Side-chain edits to a nanobody designed against eukaryotic translation initiation factor 1

The target sequence was: MSAIQNLHSFDPFADASKGDDLLPAGTEDYIHIRIQQRNGRKTLTTVQGIADDYDKKKLVKAFKKKFACNGTVIEHPEYGEVIQLQGDQRKNICQFLVEIGLAKDDQLKVHGF

The starting nanobody, numbered sequentially along its chain, was: QVQLQESGGGLVQTGGSLRLSCKASGRTFSDYSMAWSRQAPGKQREFVASILSDGSFEYYSGSVKGRFTVSRDNAKETVYLQMNDLKPEDSAVYYCAALRVYTEGGESEIERYWGRGTQVTVSS

Structure prediction before any mutation:
């Protein structure tokens, strides 16, 4: 069992988030990868949390070429620029981001379905 | 398998420049993306720069953007890191990495190799 940070405050919901993949308290900057499956087999993958000083349009061009899919950058009112790709690209995106060194495996949060 | 050997490290004054090289031995160097990372004493290894296998995409950490340039020569099986305007904060062991993603039997695998590192020391 790896060391877990010591806690002197208690929040039942914070404890749920401090499980096996939890970073220390106060750490929150993850890259979130989600899919949305719609009727008629149109799956979309979104990538949220890449820092704003990175060129997301250049990233999308690379994703489209490497994954042979459509993609774009969309503007979200709360999260800013979010990358959207056609299809279930969760595995491909994780692998690409680790491969190019933009993220480590433990900085990625992949959300199901 | 890929073997990586970094070179070009050394002692340099603040404001100076160094060029690191990383020679790969492998028949398929052009299939690998290449990256540079660094680790200062007492700190975690951090990303510095990377370049796609075909050289079409370069990426930099914010701390080195505008000062460092990554490039590759696939015919020589070598990746380079040109470091300009060096600062004492850039002192670290610099590591080269080769990365490839491939799919076998419907499963995706990450193939990663690290070099031994080369020391860069920037004096004030």
């Amino acid at each position: 069992m790896s060391a877990i940070q010591n806690l002197h405050s208690f929040d039942p919901f914070a404890d749920a988030s401090k499980g096996d993949d939890l970073l220390p308290a106060g750490t929150e900057d993850y890259i979130h990868i989600r899919i949305q499956q719609r009727n008629g087999r149109k799956t979309l993958t979104t990538v949220q949390g890449i820092a704003d000083d990175y060129d997301k349009k250049k990233l999308v061009k690379a994703f489209k070429k490497k994954f042979a899919c459509n993609g774009t950058v969309i503007e979200h009112p709360e999260y800013g620029e979010v990358i959207q790709l056609q299809g279930d690209q969760r595995k491909n995106i994780c692998q690409f981001l680790v491969e190019i060194g933009l993220a480590k495996d433990d900085q990625l949060k992949v959300h199901g379905f | 398998q890929v073997q990586l050997q970094e070179s070009g490290g050394g002692l340099v004054q603040t404001g100076g420049s160094l060029r690191l090289s990383c020679k790969a031995s492998g028949r398929t160097f052009s299939d690998y993306s290449m990256a540079w990372s660094r680790q200062a004493p007492g700190k975690q290894r951090e990303f510095v720069a990377s370049i796609l296998s075909d050289g079409s995409f370069e990426y930099y950490s914010g701390s080195v953007k505008g000062r460092f340039t990554v490039s590759r020569d696939n015919a020589k099986e070598t990746v380079y890191l040109q470091m300009n305007d060096l600062k004492p904060e850039d002192s670290a062991v610099y590591y080269c990495a080769a990365l490839r993603v491939y799919t076998e039997g419907g499963e995706s695998e990450i193939e990663r190799y690290w070099g031994r590192g080369t020391q860069v020391t920037v004096s004030s």

The site lay on two target helices and their adjoining loops. The nanobody's CDR2 met a hydrophobic patch including target Leu59 and Ile100, bordered by Lys58, while CDR3 lay against target Gln95, Val98 and Glu99. All structures were predicted, and every effect on binding came from a computed interface score rather than an experiment. Each round was compared with the baseline, the best design up to that point.

Round 1 made E58D and Y59F in CDR2, and computed binding went up sharply. Binder Glu58 had only grazed target Lys58, whereas the shorter Asp58 formed a salt bridge and a backbone hydrogen bond with it. In a shifted pose, the binder's ring at 59 left target Tyr54 and Leu102 for Lys58, Ala62, Phe96 and Ile100. Either change could have contributed, and both entered the baseline.

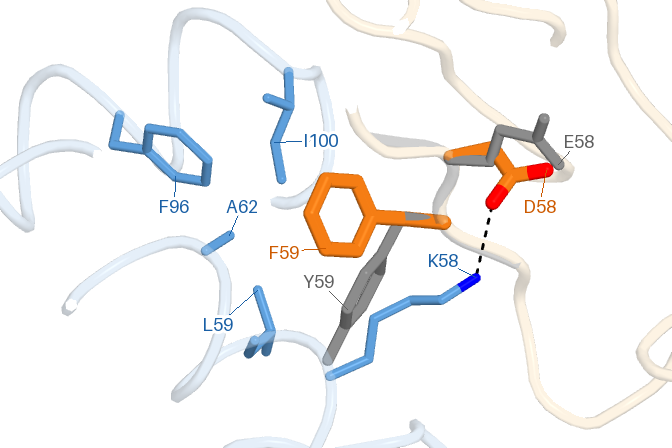
E58D and Y59F near target Lys58, Leu59 and Phe96, with old side chains gray, new ones orange and target residues blue. In every panel, a dashed line is a polar contact in that particular model; some don't hold up in repeat predictions, and the text doesn't count them.

Round 2 tried D58Q and Y113D, which proved far inferior by the score. Binder Gln58 kept the backbone hydrogen bond to target Lys58 but, being neutral, lost the salt bridge. Binder position 113 in CDR3 made no lasting contact in either form, though an indirect effect remained possible.

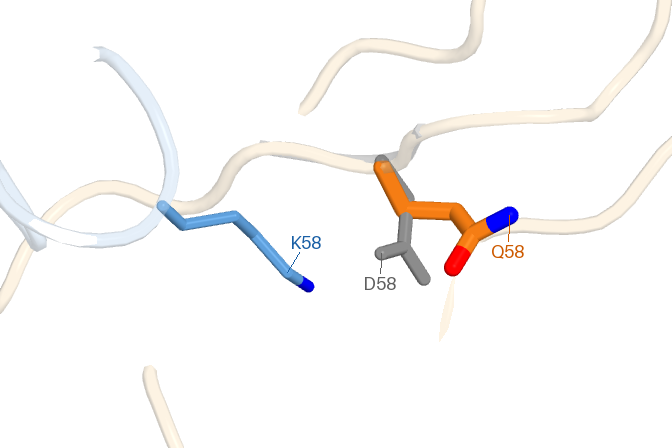
D58Q beside target Lys58.

In round 3, S33G, R100K and Y113P sent computed binding down steeply. Binder Ser33 in CDR1 had rested against target Glu99, which binder Arg100 only brushed. Glycine and proline both alter backbone flexibility, but no reliable pose emerged to show what had happened.

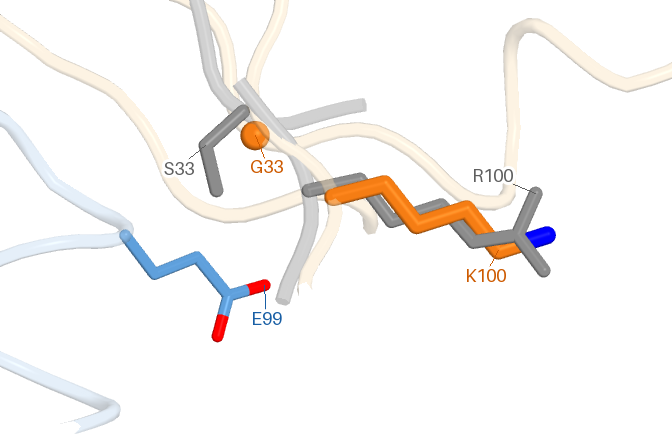
S33G and R100K near target Glu99.

Round 4 paired D58N with Y113D and was expected to hurt greatly, again without a trustworthy pose. Asparagine resembles aspartate but lacks its charge to offer target Lys58. Since round 2 also contained Y113D, neutralizing binder position 58 could not be singled out as the cause.

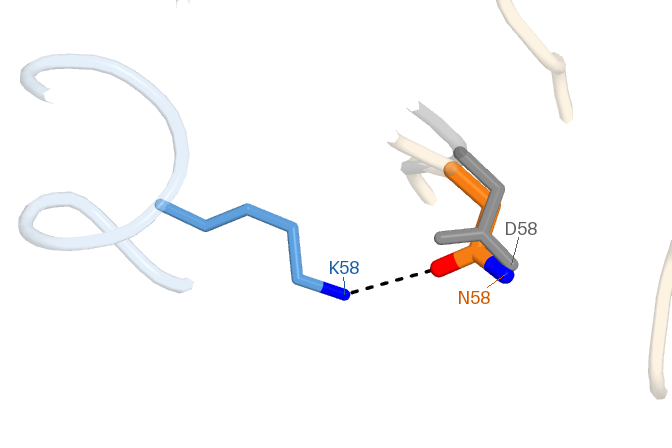
D58N beside target Lys58.

With L99I and R112E in CDR3, round 5 was superior by the score. Binder Ile99 packed against target Glu99 as leucine had, and Glu112 had no stable partner where arginine had skimmed target Val98. These contacts did not explain the gain. Both edits were kept.

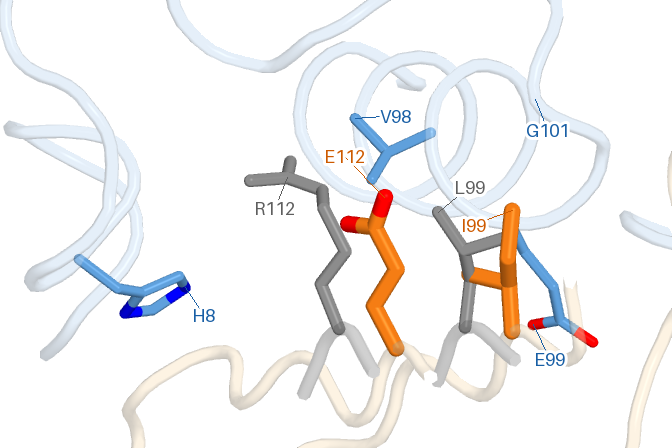
L99I and R112E near target Val98 and Glu99.

Round 6 introduced F59Y, E107R and E109I, and computed binding went up. In a shifted pose, the restored binder Tyr59 packed against target Tyr54, Asp55, Lys58, Leu59 and Leu102 and hydrogen-bonded to the Asp55 backbone, a bond phenylalanine's side chain cannot make. Neither new CDR3 residue held a contact, so tyrosine was a plausible but unproven source of the gain. All three joined the baseline.

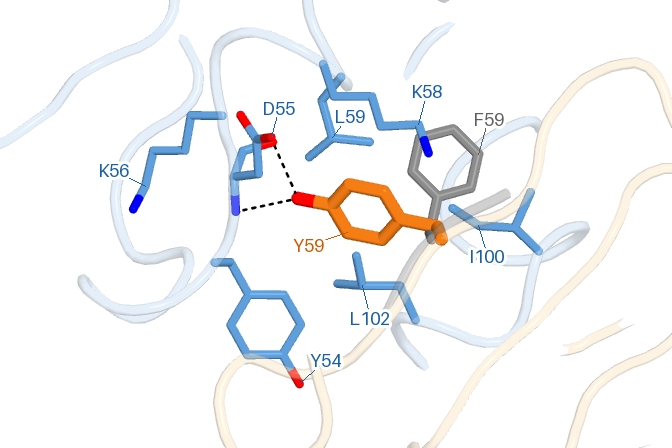
F59Y among target Tyr54, Asp55, Leu59 and Leu102.

The CDR2 edits of round 7, L52I and F57L, were expected to hurt. Binder Phe57 had lain against target Lys58, Ala62 and Phe96. Both new residues reached target Ile100, but the pose moved and the binder's framework Phe47 lost target Tyr54, Gly101 and Leu102, perhaps outweighing the new packing.

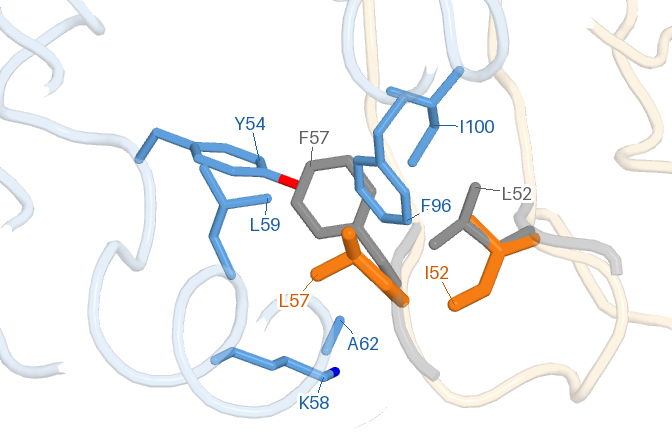
L52I and F57L near target Lys58, Phe96 and Ile100.

Computed binding fell a long way in round 8, with Y59E and I110S. Binder Glu59 retained the hydrogen bond to the target Asp55 backbone but no longer packed against Lys58 or Leu59. In CDR3, Ile110 had covered target Val98 and Asp105, whereas serine contacted His8 and Phe10 in the altered pose. Losing nonpolar surface at both positions probably mattered.

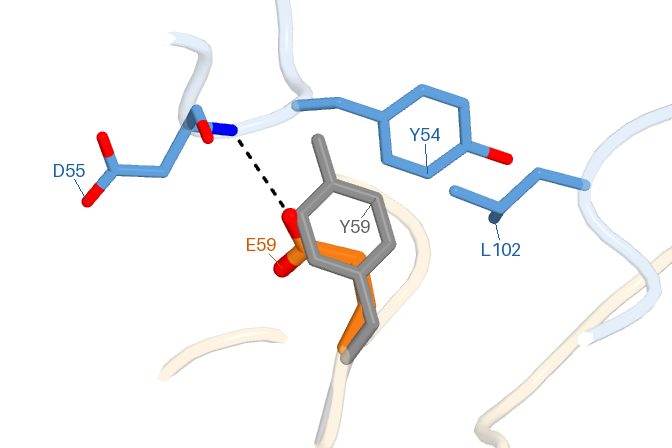
Y59E near target Tyr54, Asp55 and Leu102.

Round 9 combined F57Y, I99H and V101R and was much inferior by the score. No dependable pose was obtained. Binder Val101 had fitted against target Gln95, Val98 and Glu99, where a long, charged arginine might have been hard to accommodate, although the other edits also added polarity to packing positions.

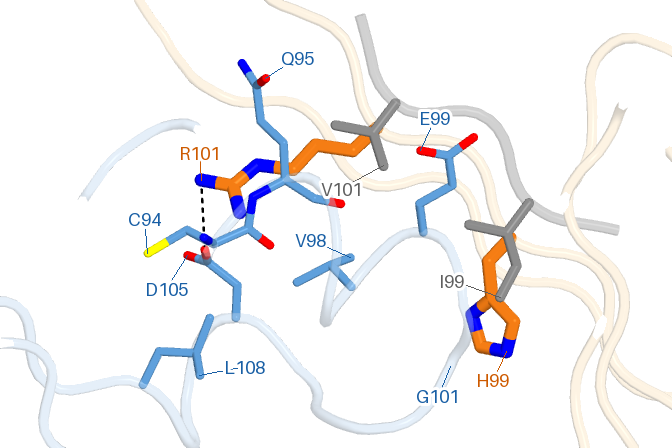
I99H and V101R near target Gln95, Val98 and Glu99.

Round 10 made A35S and F57D, and computed binding went down. Binder position 35 in CDR1 stayed in marginal contact with target Ile100. Asp57 gained a salt bridge to target Lys58 but gave up the ring's packing on Ala62 and Phe96, and the shifted binder lost Ser33's hydrogen bond to target Glu99. The ion pair apparently did not compensate.

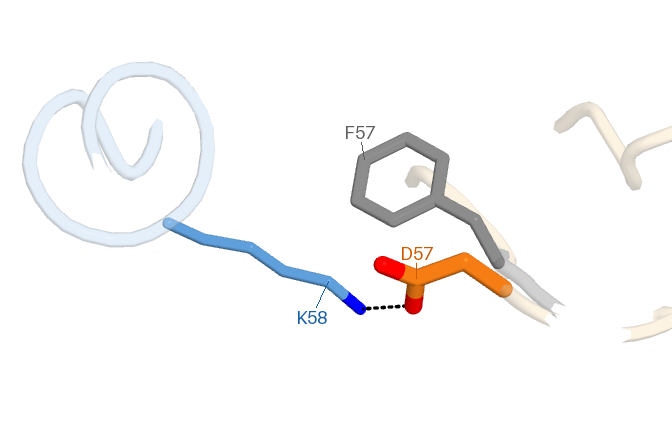
F57D beside target Lys58.

F57Y and E112I, in round 11, were predicted to hurt badly. Binder Tyr57 kept the ring's contacts and added target Leu59 and Ile100 as the pose shifted. In the baseline, binder Glu112 had by then formed a salt bridge with target Lys104, which isoleucine could not keep. That loss, or a hydroxyl placed in a hydrophobic patch, could have been responsible.

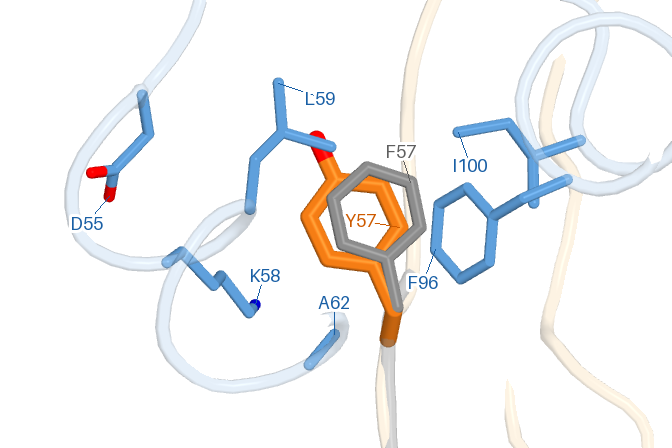
F57Y among target Leu59, Ala62, Phe96 and Ile100.

Round 12, comprising D58E, Y59H and I99N, was inferior by the score. Binder Glu58 kept the salt bridge to target Lys58 but not the backbone hydrogen bond. The smaller His59 retained only target Tyr54 and Leu102, Asn99 scarcely reached target Glu99, and binder Phe47 lost its packing. Thinner nonpolar contact was a likely cause.

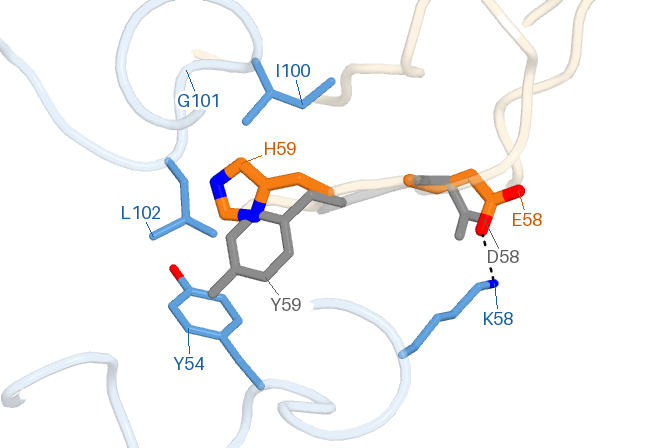
D58E and Y59H near target Tyr54, Lys58 and Leu102.

Round 13 made T28G and D58E and left computed binding essentially unchanged, so the baseline stood. Binder position 28 in CDR1 remained clear of the target. Glu58 kept the backbone hydrogen bond to target Lys58 without the salt bridge, while CDR3 gained contacts with target Ser9 and Phe10. That salt bridge therefore seemed dispensable, at least with an acid still present.

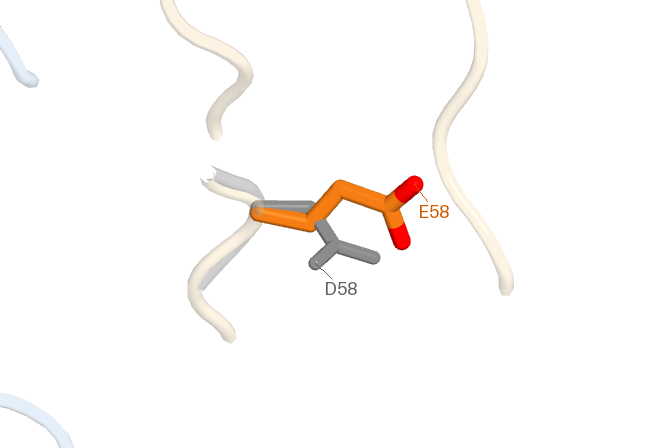
D58E, with no target residue close enough to be drawn.

In round 14, the CDR3 edits I99K, Y102I and E112S lowered computed binding greatly. Despite its opposite charge, binder Lys99 hardly touched target Glu99. Ile102 lost tyrosine's faint contact with target Gln95, and Ser112 lost the salt bridge to target Lys104. Binder Phe47 also disengaged as the pose moved, leaving several possible causes.

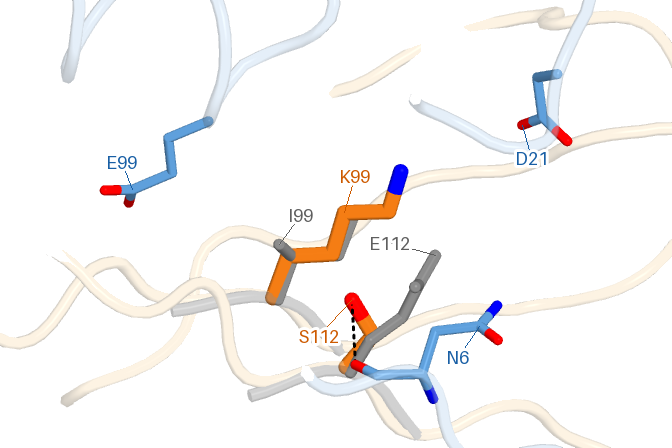
I99K and E112S near target Asn6, Asp21 and Glu99.

Round 15 brought T103E, G105Y and S108T into CDR3 and was about level by the score. Binder Glu103 replaced a hydrogen bond to target Lys91 with a salt bridge, and Thr108 added contacts with target Phe10. Both still hydrogen-bonded to target Gln95, while Tyr105 found no steady partner. The extra contacts brought no evident benefit, and the edits were not kept.

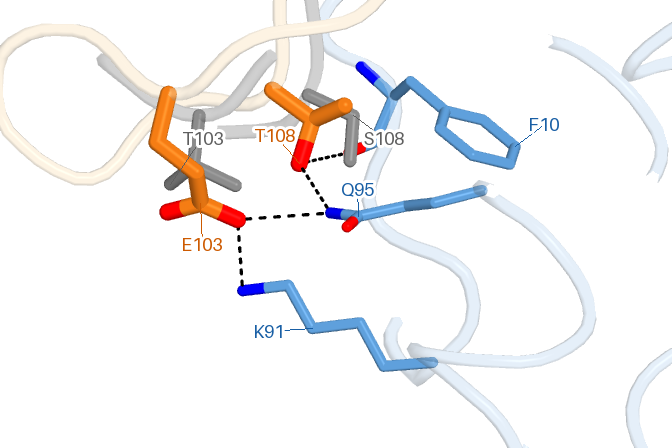
T103E and S108T near target Phe10, Lys91 and Gln95.

Round 16 tried Y59R and I110V, which were far inferior by the score. Binder Arg59 hydrogen-bonded to target Tyr54 and the Gly101 backbone but abandoned Asp55, Lys58 and Leu59. The shorter Val110 only grazed target Val98, and binder Phe47 lost its contacts in the shifted pose. New hydrogen bonds seemingly could not replace the lost packing.

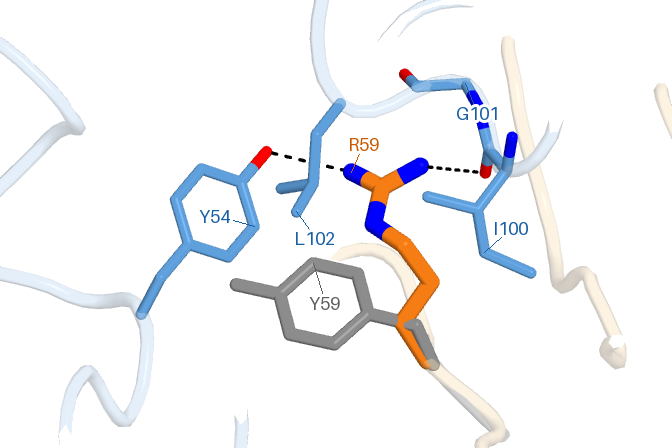
Y59R near target Tyr54, Gly101 and Leu102.

The best design was that of round 6, which carried E58D, L99I, E107R, E109I and R112E, had a confidently predicted interface and was far superior to the start by the score: QVQLQESGGGLVQTGGSLRLSCKASGRTFSDYSMAWSRQAPGKQREFVASILSDGSFDYYSGSVKGRFTVSRDNAKETVYLQMNDLKPEDSAVYYCAAIRVYTEGGRSIIEEYWGRGTQVTVSS

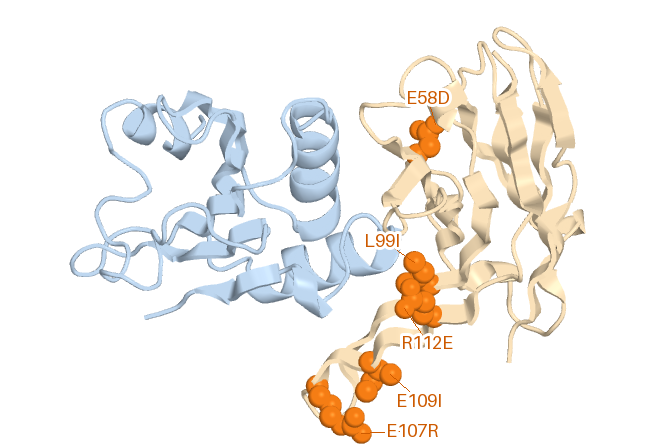
The final complex, with the target pale blue, the binder pale orange and side chains differing from the start as orange spheres.

Although no edit was tested alone, the predictions favored a nonpolar core with polar contacts around it. On the binder, that meant Phe57 against target Ala62 and Phe96, Tyr59 against target Leu59 and the Asp55 backbone, and Phe47 over target Tyr54, Gly101 and Leu102. In CDR3 they favored the branched hydrophobic residues Ile99, Val101 and Ile110 along target Gln95, Val98 and Glu99. Acids suited binder positions 58 and 112, facing target Lys58 and Lys104. Binder Ser33 and Ser50 supplied hydrogen bonds to target Glu99 and the Ile100 backbone, while binder positions 103 and 108 tolerated other polar residues that still reached target Gln95.

The predictions disfavored designs that put charged or polar groups at binder positions 57, 99 or 101, replaced the six-membered ring at 59, shortened Ile110, removed either acid or altered Tyr113. They also disfavored poses that pulled binder Phe47 off the target, even when new salt bridges or hydrogen bonds appeared elsewhere.